An arginine on a loop of human IgGFc-binding protein (FCGBP) marks the site examined here, where it meets three aromatic side chains of a nanobody. Nearby, the target presents two loop aspartates and several aromatic residues on strands. All structures and binding outcomes described here are computed predictions, and none comes from an assay.

Target sequence: AECQAWGDPHYVTLDGHRFNFQGTCEYLLSAPCHGPPLGAENFTVTVANEHRGSQAVSYTRSVTLQIYNHSLTLSARWPRKLQVDGVFVTLPFQLDSLLHAHLSGADVVVTTTSGLSLAFDGDSFVRLRVPAAYAGSLCGLCGNYNQDPADDLKAVGGKPAGWQVGGAQGCGECVSKPCPSPCT

Starting nanobody sequence: ELQLVESGGGLVQAGGSLTVSCAASGFRFDWFQMHWSRQAPGKERELVANITSEGKTEYADTVKGRFTISRDNAKNTLYLQMNSLKPEDTAMYYCARYFREYGGTKYWGQGTQVTVSG

Computed backbone of the complex, before any changes:
């Protein structure tokens, strides 16, 4: 299944639930919140969002995949580039037999041996594909992956801001605002 | 490639009305908030109105109640209806996806001139 964030921004979860959310902090997009299924690799995908002129909407500025004890970041600040553990690498990039990253048009695409695929267009469009092995184990803006779109935000009471993982110190755009409901 | 082409500007008497429009191409228009901004001679460009991809609108205080922003996502077109025009509204009006440059790219068109006499 695939989770997407696009535009100003619109979200569709792994279960097909659609919503809009204009927060400007760092948020959990997807992770196995109680550990991965047996035999599956643990991972965390987070997004950092920003305003681009208007305070009414935000856009995805960057997305970070943490997997295999490495941190891979894609960003609108440097389109068509990849940082691994804070250092720019040459694309195409191979990390042993664990993952591969390459350019596909405007997208940087990261694929892992575990079956994850992450793409970012260098502007605002994020796509995260998660293998069926993770079904039922996930949390974040992408939902719980249980084929029921109605419960995807239930763990945060229907409020996507509940998935904030970066606060006033870690969220550049959010740091300029009080965070009464984490940088809304 | 992103293109934003404004039209409909002209000379109008104070108290009059005018609609400007913007044809968008080269991107997925219905994904993005869109803006009208304006720049008078010798002044900085300022935000006039914006409309989200879902149709929610906001206006600068100086134009509230007089201007209406709208969009037609099927035609990739943005509109600004301007009523009760004042000489202070005289400016070049720009259609924009983002208010400022990112990566050296401008996200606004060349503009259409609105001149209010009177």
């Amino acid at each position: 299944a695939e989770c997407q964030a696009w535009g100003d921004p619109h979200y569709v979860t792994l279960d097909g639930h659609r919503f809009n959310f204009q927060g400007t902090c760092e948020y959990l997009l997807s992770a196995p919140c109680h550990g991965p299924p047996l035999g599956a690799e643990n991972f965390t995908v987070t997004v950092a969002n920003e305003h681009r002129g208007s305070q009414a909407v935000s856009y995805t500025r960057s997305v970070t995949l943490q997997i295999y004890n490495h941190s891979l970041t894609l960003s609108a600040r440097w389109p068509r580039k990849l940082q691994v553990d804070g250092v720019f690498v040459t694309l195409p990039f191979q990390l042993d037999s664990l993952l591969h990253a390459h350019l596909s048009g405007a997208d940087v695409v990261v694929t892992t041996t575990s079956g994850l695929s992450l793409a970012f267009d260098g502007d605002s469009f994020v796509r995260l594909r998660v293998p069926a092995a993770y079904a039922g184990s996930l949390c974040g803006l992408c939902g719980n992956y249980n084929q029921d779109p109605a419960d995807d935000l239930k763990a945060v009471g229907g409020k996507p801001a509940g998935w904030q993982v970066g606060g006033a110190q870690g969220c550049g755009e959010c740091v300029s605002k009080p965070c009464p409901s984490p940088c809304t | 490639e992103l293109q934003l082409v404004e039209s409909g500007g002209g000379l109008v008497q104070a108290g009059g009305s005018l609609t400007v429009s913007c044809a968008a191409s080269g991107f997925r228009f219905d994904w993005f908030q869109m803006h009208w901004s304006r720049q008078a001679p010798g002044k900085e460009r300022e935000l006039v109105a914006n409309i989200t991809s879902e149709g929610k609108t906001e206006y600068a205080d100086t134009v509230k109640g007089r201007f209406t922003i709208s969009r037609d996502n099927a035609k990739n077109t943005l509109y600004l209806q301007m009523n009760s025009l004042k000489p202070e509204d005289t400016a070049m009006y720009y259609c924009a996806r983002y208010f400022r440059e990112y990566g050296g790219t401008k996200y606004w068109g060349q503009g259409t001139q609105v001149t209010v006499s009177g």

Numbering is sequential along each chain and follows no antibody scheme. In the starting model, the binder's CDR1 and CDR2 loops gather around target D8, H10, V57 and Y59, while CDR3 engages target D123 and the arginine, R52. Each mutant is built from and compared with the current lead, initially the starting nanobody.

## Mutant 1: position 53

Changing S to A at position 53 sends predicted binding sharply down from the current lead. Binder S53 hydrogen-bonds to target D8 and H10, with a further backbone bond to D8. Alanine has no hydroxyl, and the mutant cannot be placed reliably on the target, which suggests that these polar contacts help anchor CDR2. The substitution is dropped.

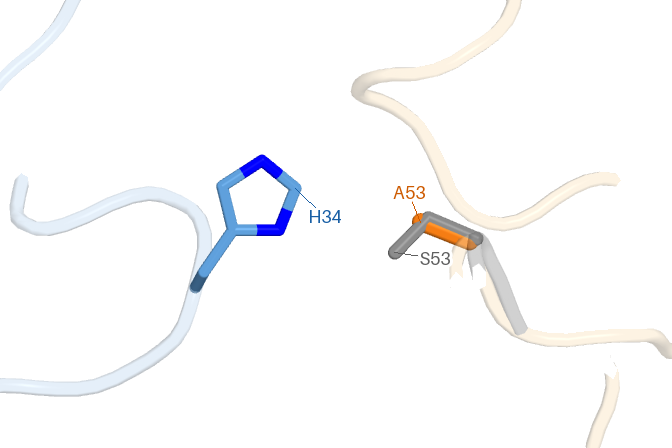
S to A at position 53, with the old binder laid onto the new pose, shows the old side chain in gray, the new one in orange and target H34 in blue. Throughout, dashed lines are the polar contacts of just the one model drawn; the description keeps to bonds found in a majority of the models.

## Mutant 2: positions 52 and 107

The mutant with T to H at position 52 and Y to S at position 107 has an estimated affinity far below that of the current lead. Binder T52 rests against target V57, while binder Y107 only grazes target D123. No dependable binding mode emerges after the change. Histidine may crowd V57, but the two effects cannot be separated, and neither substitution is kept.

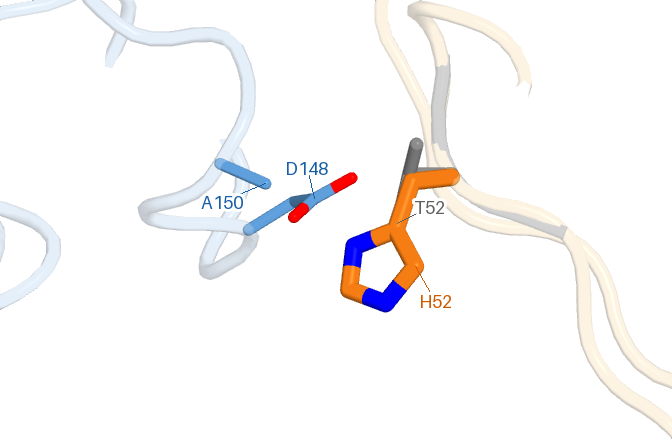
T to H at position 52 is shown with target D148 and A150, the old binder laid onto the new pose.

## Mutant 3: positions 31 and 107

After W to F at position 31 and Y to S at position 107, the binder is predicted to hold the target much more loosely than the current lead does. Binder W31 lies against target W6 and F125 and shares a backbone hydrogen bond with target D8. The mutant's placement is uncertain. A smaller ring may cover this aromatic patch poorly, although the loss of binder Y107 could also be responsible. The lead is unchanged.

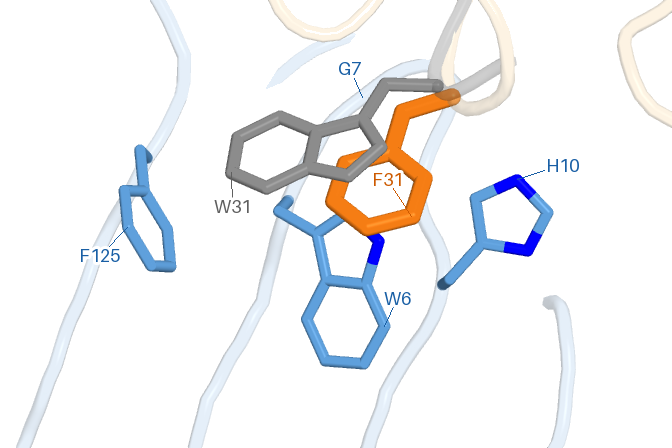
W to F at position 31 is shown with target W6, G7, H10 and F125.

## Mutant 4: positions 97 and 107

With R to Q at position 97 and Y to S at position 107, the modelled complex seems far more loosely bound. Binder R97 forms a salt bridge with target D123, which neutral glutamine cannot reproduce, and the mutant has no reliable pose. Lost charge pairing is a plausible cause. However, mutants 2 to 4 share the substitution at position 107, which is never tested alone and could contribute to all three declines. Both substitutions are discarded.

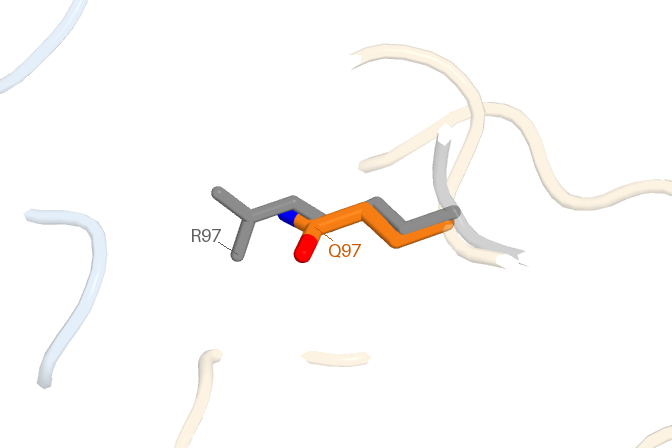
R to Q at position 97 is shown with the old binder laid onto the new pose and no target residue close enough to draw.

## Mutant 5: positions 52 and 58

Changing T to Q at position 52 and E to H at position 58 brings computed binding far below the current lead. Binder T52 contacts target V57, and binder E58 brushes target S54 and A56. The new complex is too uncertain for contacts to be assigned. As in mutant 2, a larger side chain may fit poorly beside V57, but a second substitution again clouds the inference. Neither is carried forward.

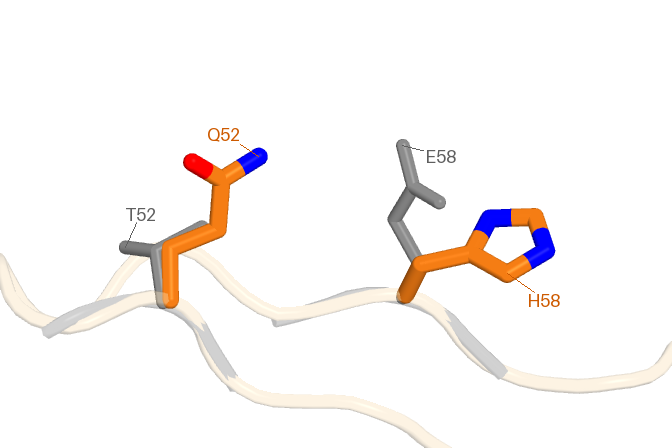
T to Q at position 52 and E to H at position 58 are shown with the old binder laid onto the new pose and no target residue within drawing range.

## Mutant 6: positions 33 and 58

The mutant with Q to A at position 33 and E to Y at position 58 has an estimated affinity slightly above that of the current lead. Binder A33 gives up the glutamine's hydrogen bond to target S54, but keeps the backbone bonds to target D8 and Y59 and the contact with V57. Binder Y58 settles against target A56, which the glutamate hardly reaches.

Target S54 also gains new partners, a contact with binder H35 and a hydrogen bond with binder N50. These and the added ring may offset the lost bond, though neither substitution can be credited alone. The double mutant becomes the current lead.

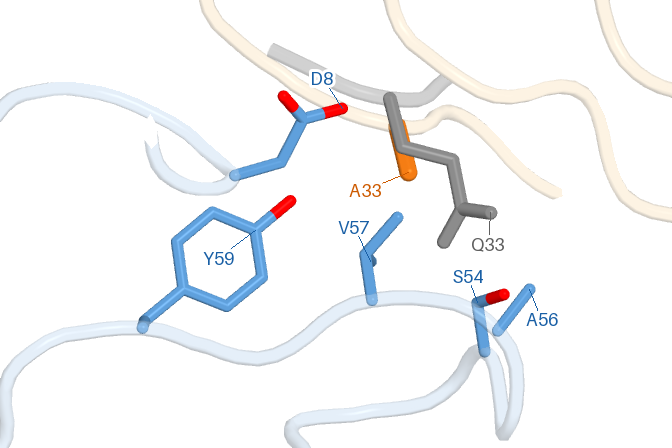
Q to A at position 33 is shown with target D8, S54, A56, V57 and Y59.

## Mutant 7: position 53

After S to H at position 53, the binder is expected to grip the target more loosely than the current lead does. Binder H53 still hydrogen-bonds to target D8 and H10, and it also leans on H10. However, the backbone bonds to D8 from binder positions 31, 33 and 53 disappear, as does the contact between binder H35 and target S54. The bulkier ring probably displaces the surrounding backbone, so hydrogen-bonding ability alone appears insufficient. Serine stays.

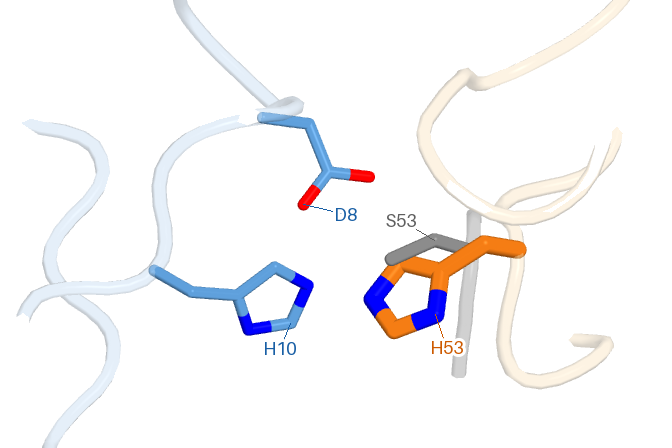
S to H at position 53 is shown with target D8 and H10.

## Mutant 8: position 98

With Y to H at position 98, the predicted complex seems more loosely bound. Binder Y98 hydrogen-bonds to target R52 and D123 and lies against both, as well as target Y59. The shorter histidine retains only the packing with R52 and Y59, probably because it cannot reach as far as the tyrosine hydroxyl.

Elsewhere, binder A33 and N50 lose their hydrogen bonds to target Y59 and S54, respectively, and binder T52 leaves target V57. New contacts from binder K56 and Y58 to target S176 apparently do not compensate. Y98 is retained.

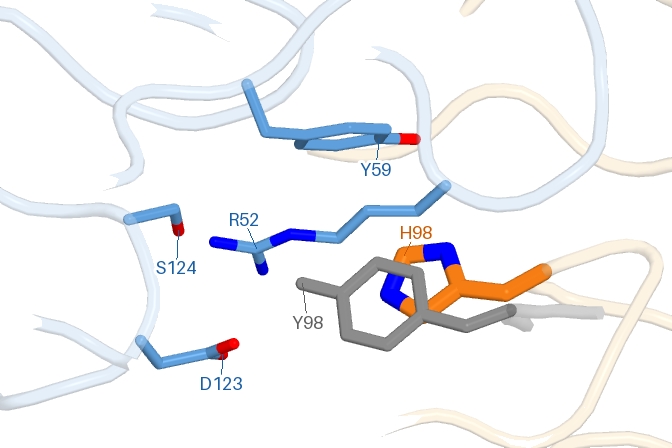
Y to H at position 98 is shown with target R52, Y59, D123 and S124.

## Mutant 9: position 103

Changing G to T at position 103 lowers predicted binding greatly relative to the current lead. Binder G103 has no consistent contact with the target, and the mutant has no trustworthy pose, so contacts do not explain the result. Threonine's branched side chain may disturb the shape of CDR3. The substitution is dropped.

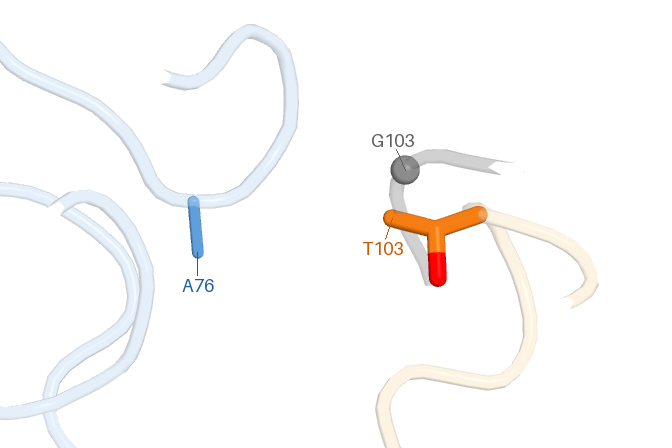
G to T at position 103 is shown with target A76.

## Mutant 10: positions 31 and 33

The mutant with W to F at position 31 and A to Q at position 33 has an estimated affinity much lower than that of the current lead. In the lead, binder W31 covers target W6 and F125, and binder A33 sits against target V57. The mutant cannot be positioned with confidence. Because the starting design accommodates Q33, suspicion falls mainly on the loss of tryptophan, in line with mutant 3, although neither mutant isolates it. The lead stands.

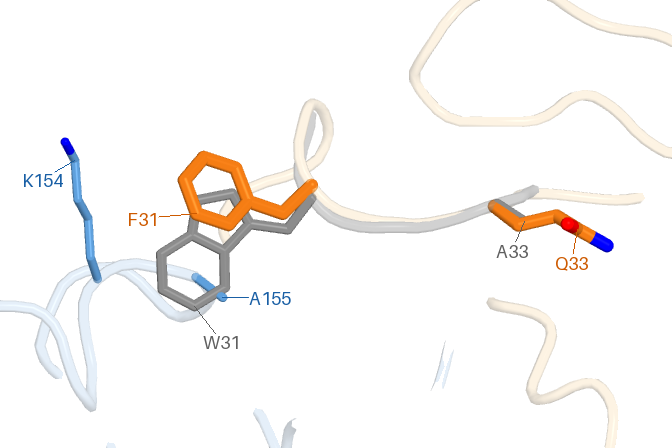
W to F at position 31 and A to Q at position 33 are shown with target K154 and A155, the old binder laid onto the new pose.

## Mutant 11: position 103

After G to A at position 103, the binder is predicted to hold the target slightly more tightly than the current lead does. Where glycine has no steady partner, alanine makes glancing contact with target A76. A methyl group may add a little packing or stiffen the loop without the strain that the larger, branched threonine seems to impose. A103 is carried forward in the new lead.

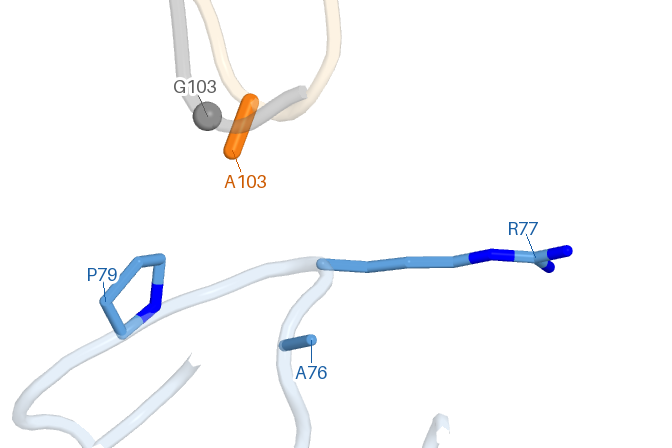
G to A at position 103 is shown with target A76, R77 and P79.

## Mutant 12: position 102

With Y to N at position 102, the computed complex seems less tightly bound. In the current lead, binder Y102 hydrogen-bonds to target E50 and R52 and nestles against both and target A76. Asparagine replaces all of this with a hydrogen bond to target R77.

Binder F32 gains contact with target G7, and binder E54 bonds to target H10, but binder A33 loses its backbone bond to target Y59. Binder R100 also comes near the like charge of target R52. Loss of the ring and its hydroxyl is the likeliest cause, perhaps compounded by this repulsion. Tyrosine stays.

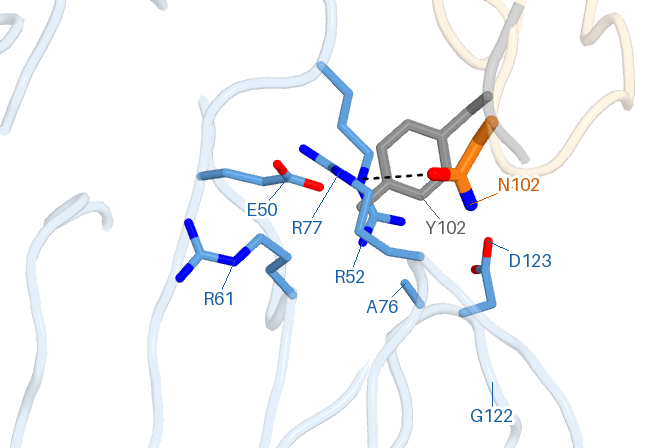
Y to N at position 102 is shown with target residues including E50, R52, A76 and R77.

## Mutant 13: position 50

Changing N to T at position 50 raises predicted binding far above the current lead. Both side chains only skim target S54 and A56, and binder H35 loses its contact with S54, so the contacts do not account for the gain. Threonine generally suits β-strands and may steady the base of CDR2, but this is conjecture. The mutant becomes the current lead.

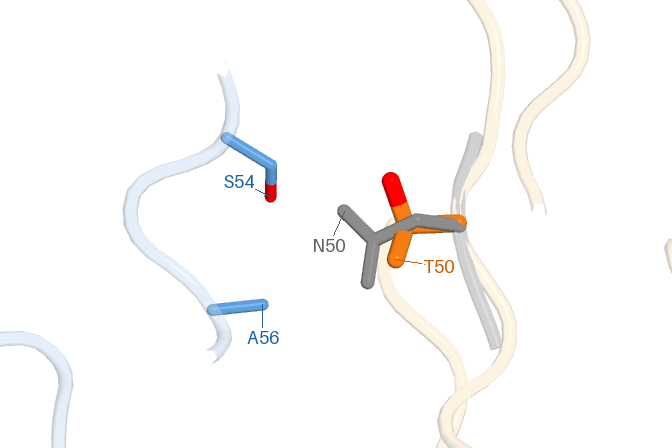
N to T at position 50 is shown with target S54 and A56.

## Mutant 14: position 102

The mutant with Y to W at position 102 has an estimated affinity below that of the current lead. Tryptophan keeps the hydrogen bond to target E50 and the packing against E50, R52 and A76. It loses the bond to target R52 and the contact that tyrosine makes with target R77 in this lead. Together with mutant 12, this suggests that the site prefers tyrosine's combination of ring and hydroxyl to either a small amide or a larger ring. The substitution is not kept.

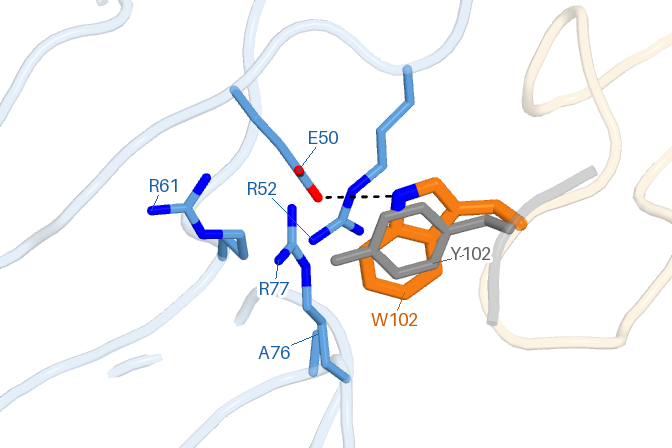
Y to W at position 102 is shown with target E50, R52, R61, A76 and R77.

## What the predictions favor

The best design is mutant 13, predicted to bind far better than the start and modelled with a confident interface. It carries Q to A at position 33, N to T at position 50, E to Y at position 58 and G to A at position 103.

Final sequence: ELQLVESGGGLVQAGGSLTVSCAASGFRFDWFAMHWSRQAPGKERELVATITSEGKTYYADTVKGRFTISRDNAKNTLYLQMNSLKPEDTAMYYCARYFREYAGTKYWGQGTQVTVSG

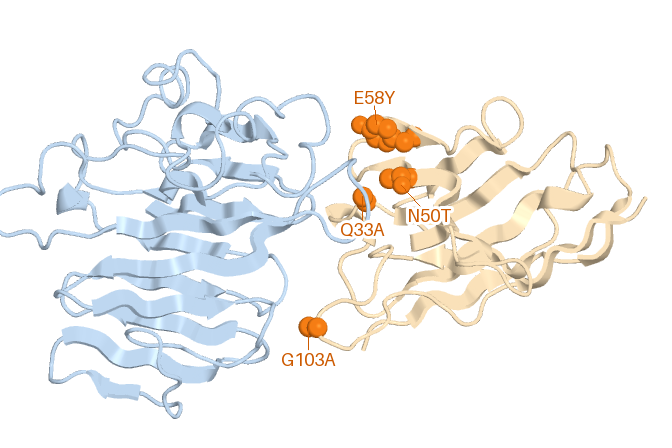
The whole final complex is shown with the target in pale blue, the binder in pale orange and the side chains that differ from the start as orange spheres.

Around target D8 and H10, the predictions favor a close approach by the binder backbone at positions 31, 33 and 53, with a small hydroxyl side chain at 53. Around target R52, they favor tyrosines at binder positions 98 and 102, which combine packing with hydrogen bonds that also reach target D123 and E50. Threonine is strongly preferred to asparagine at binder position 50, and alanine slightly to glycine at 103, although both make little contact.

Paired substitutions give less direct support for the binder's large W31 ring over target W6 and F125, compact T52 beside target V57, positive R97 opposite target D123, and A33 together with Y58. The predictions argue against removing the hydroxyl or adding bulk at binder position 53, replacing the tyrosines at 98 and 102, and placing a branched residue at 103. Serine at 107 also remains suspect, since every mutant carrying it is predicted to bind much more weakly.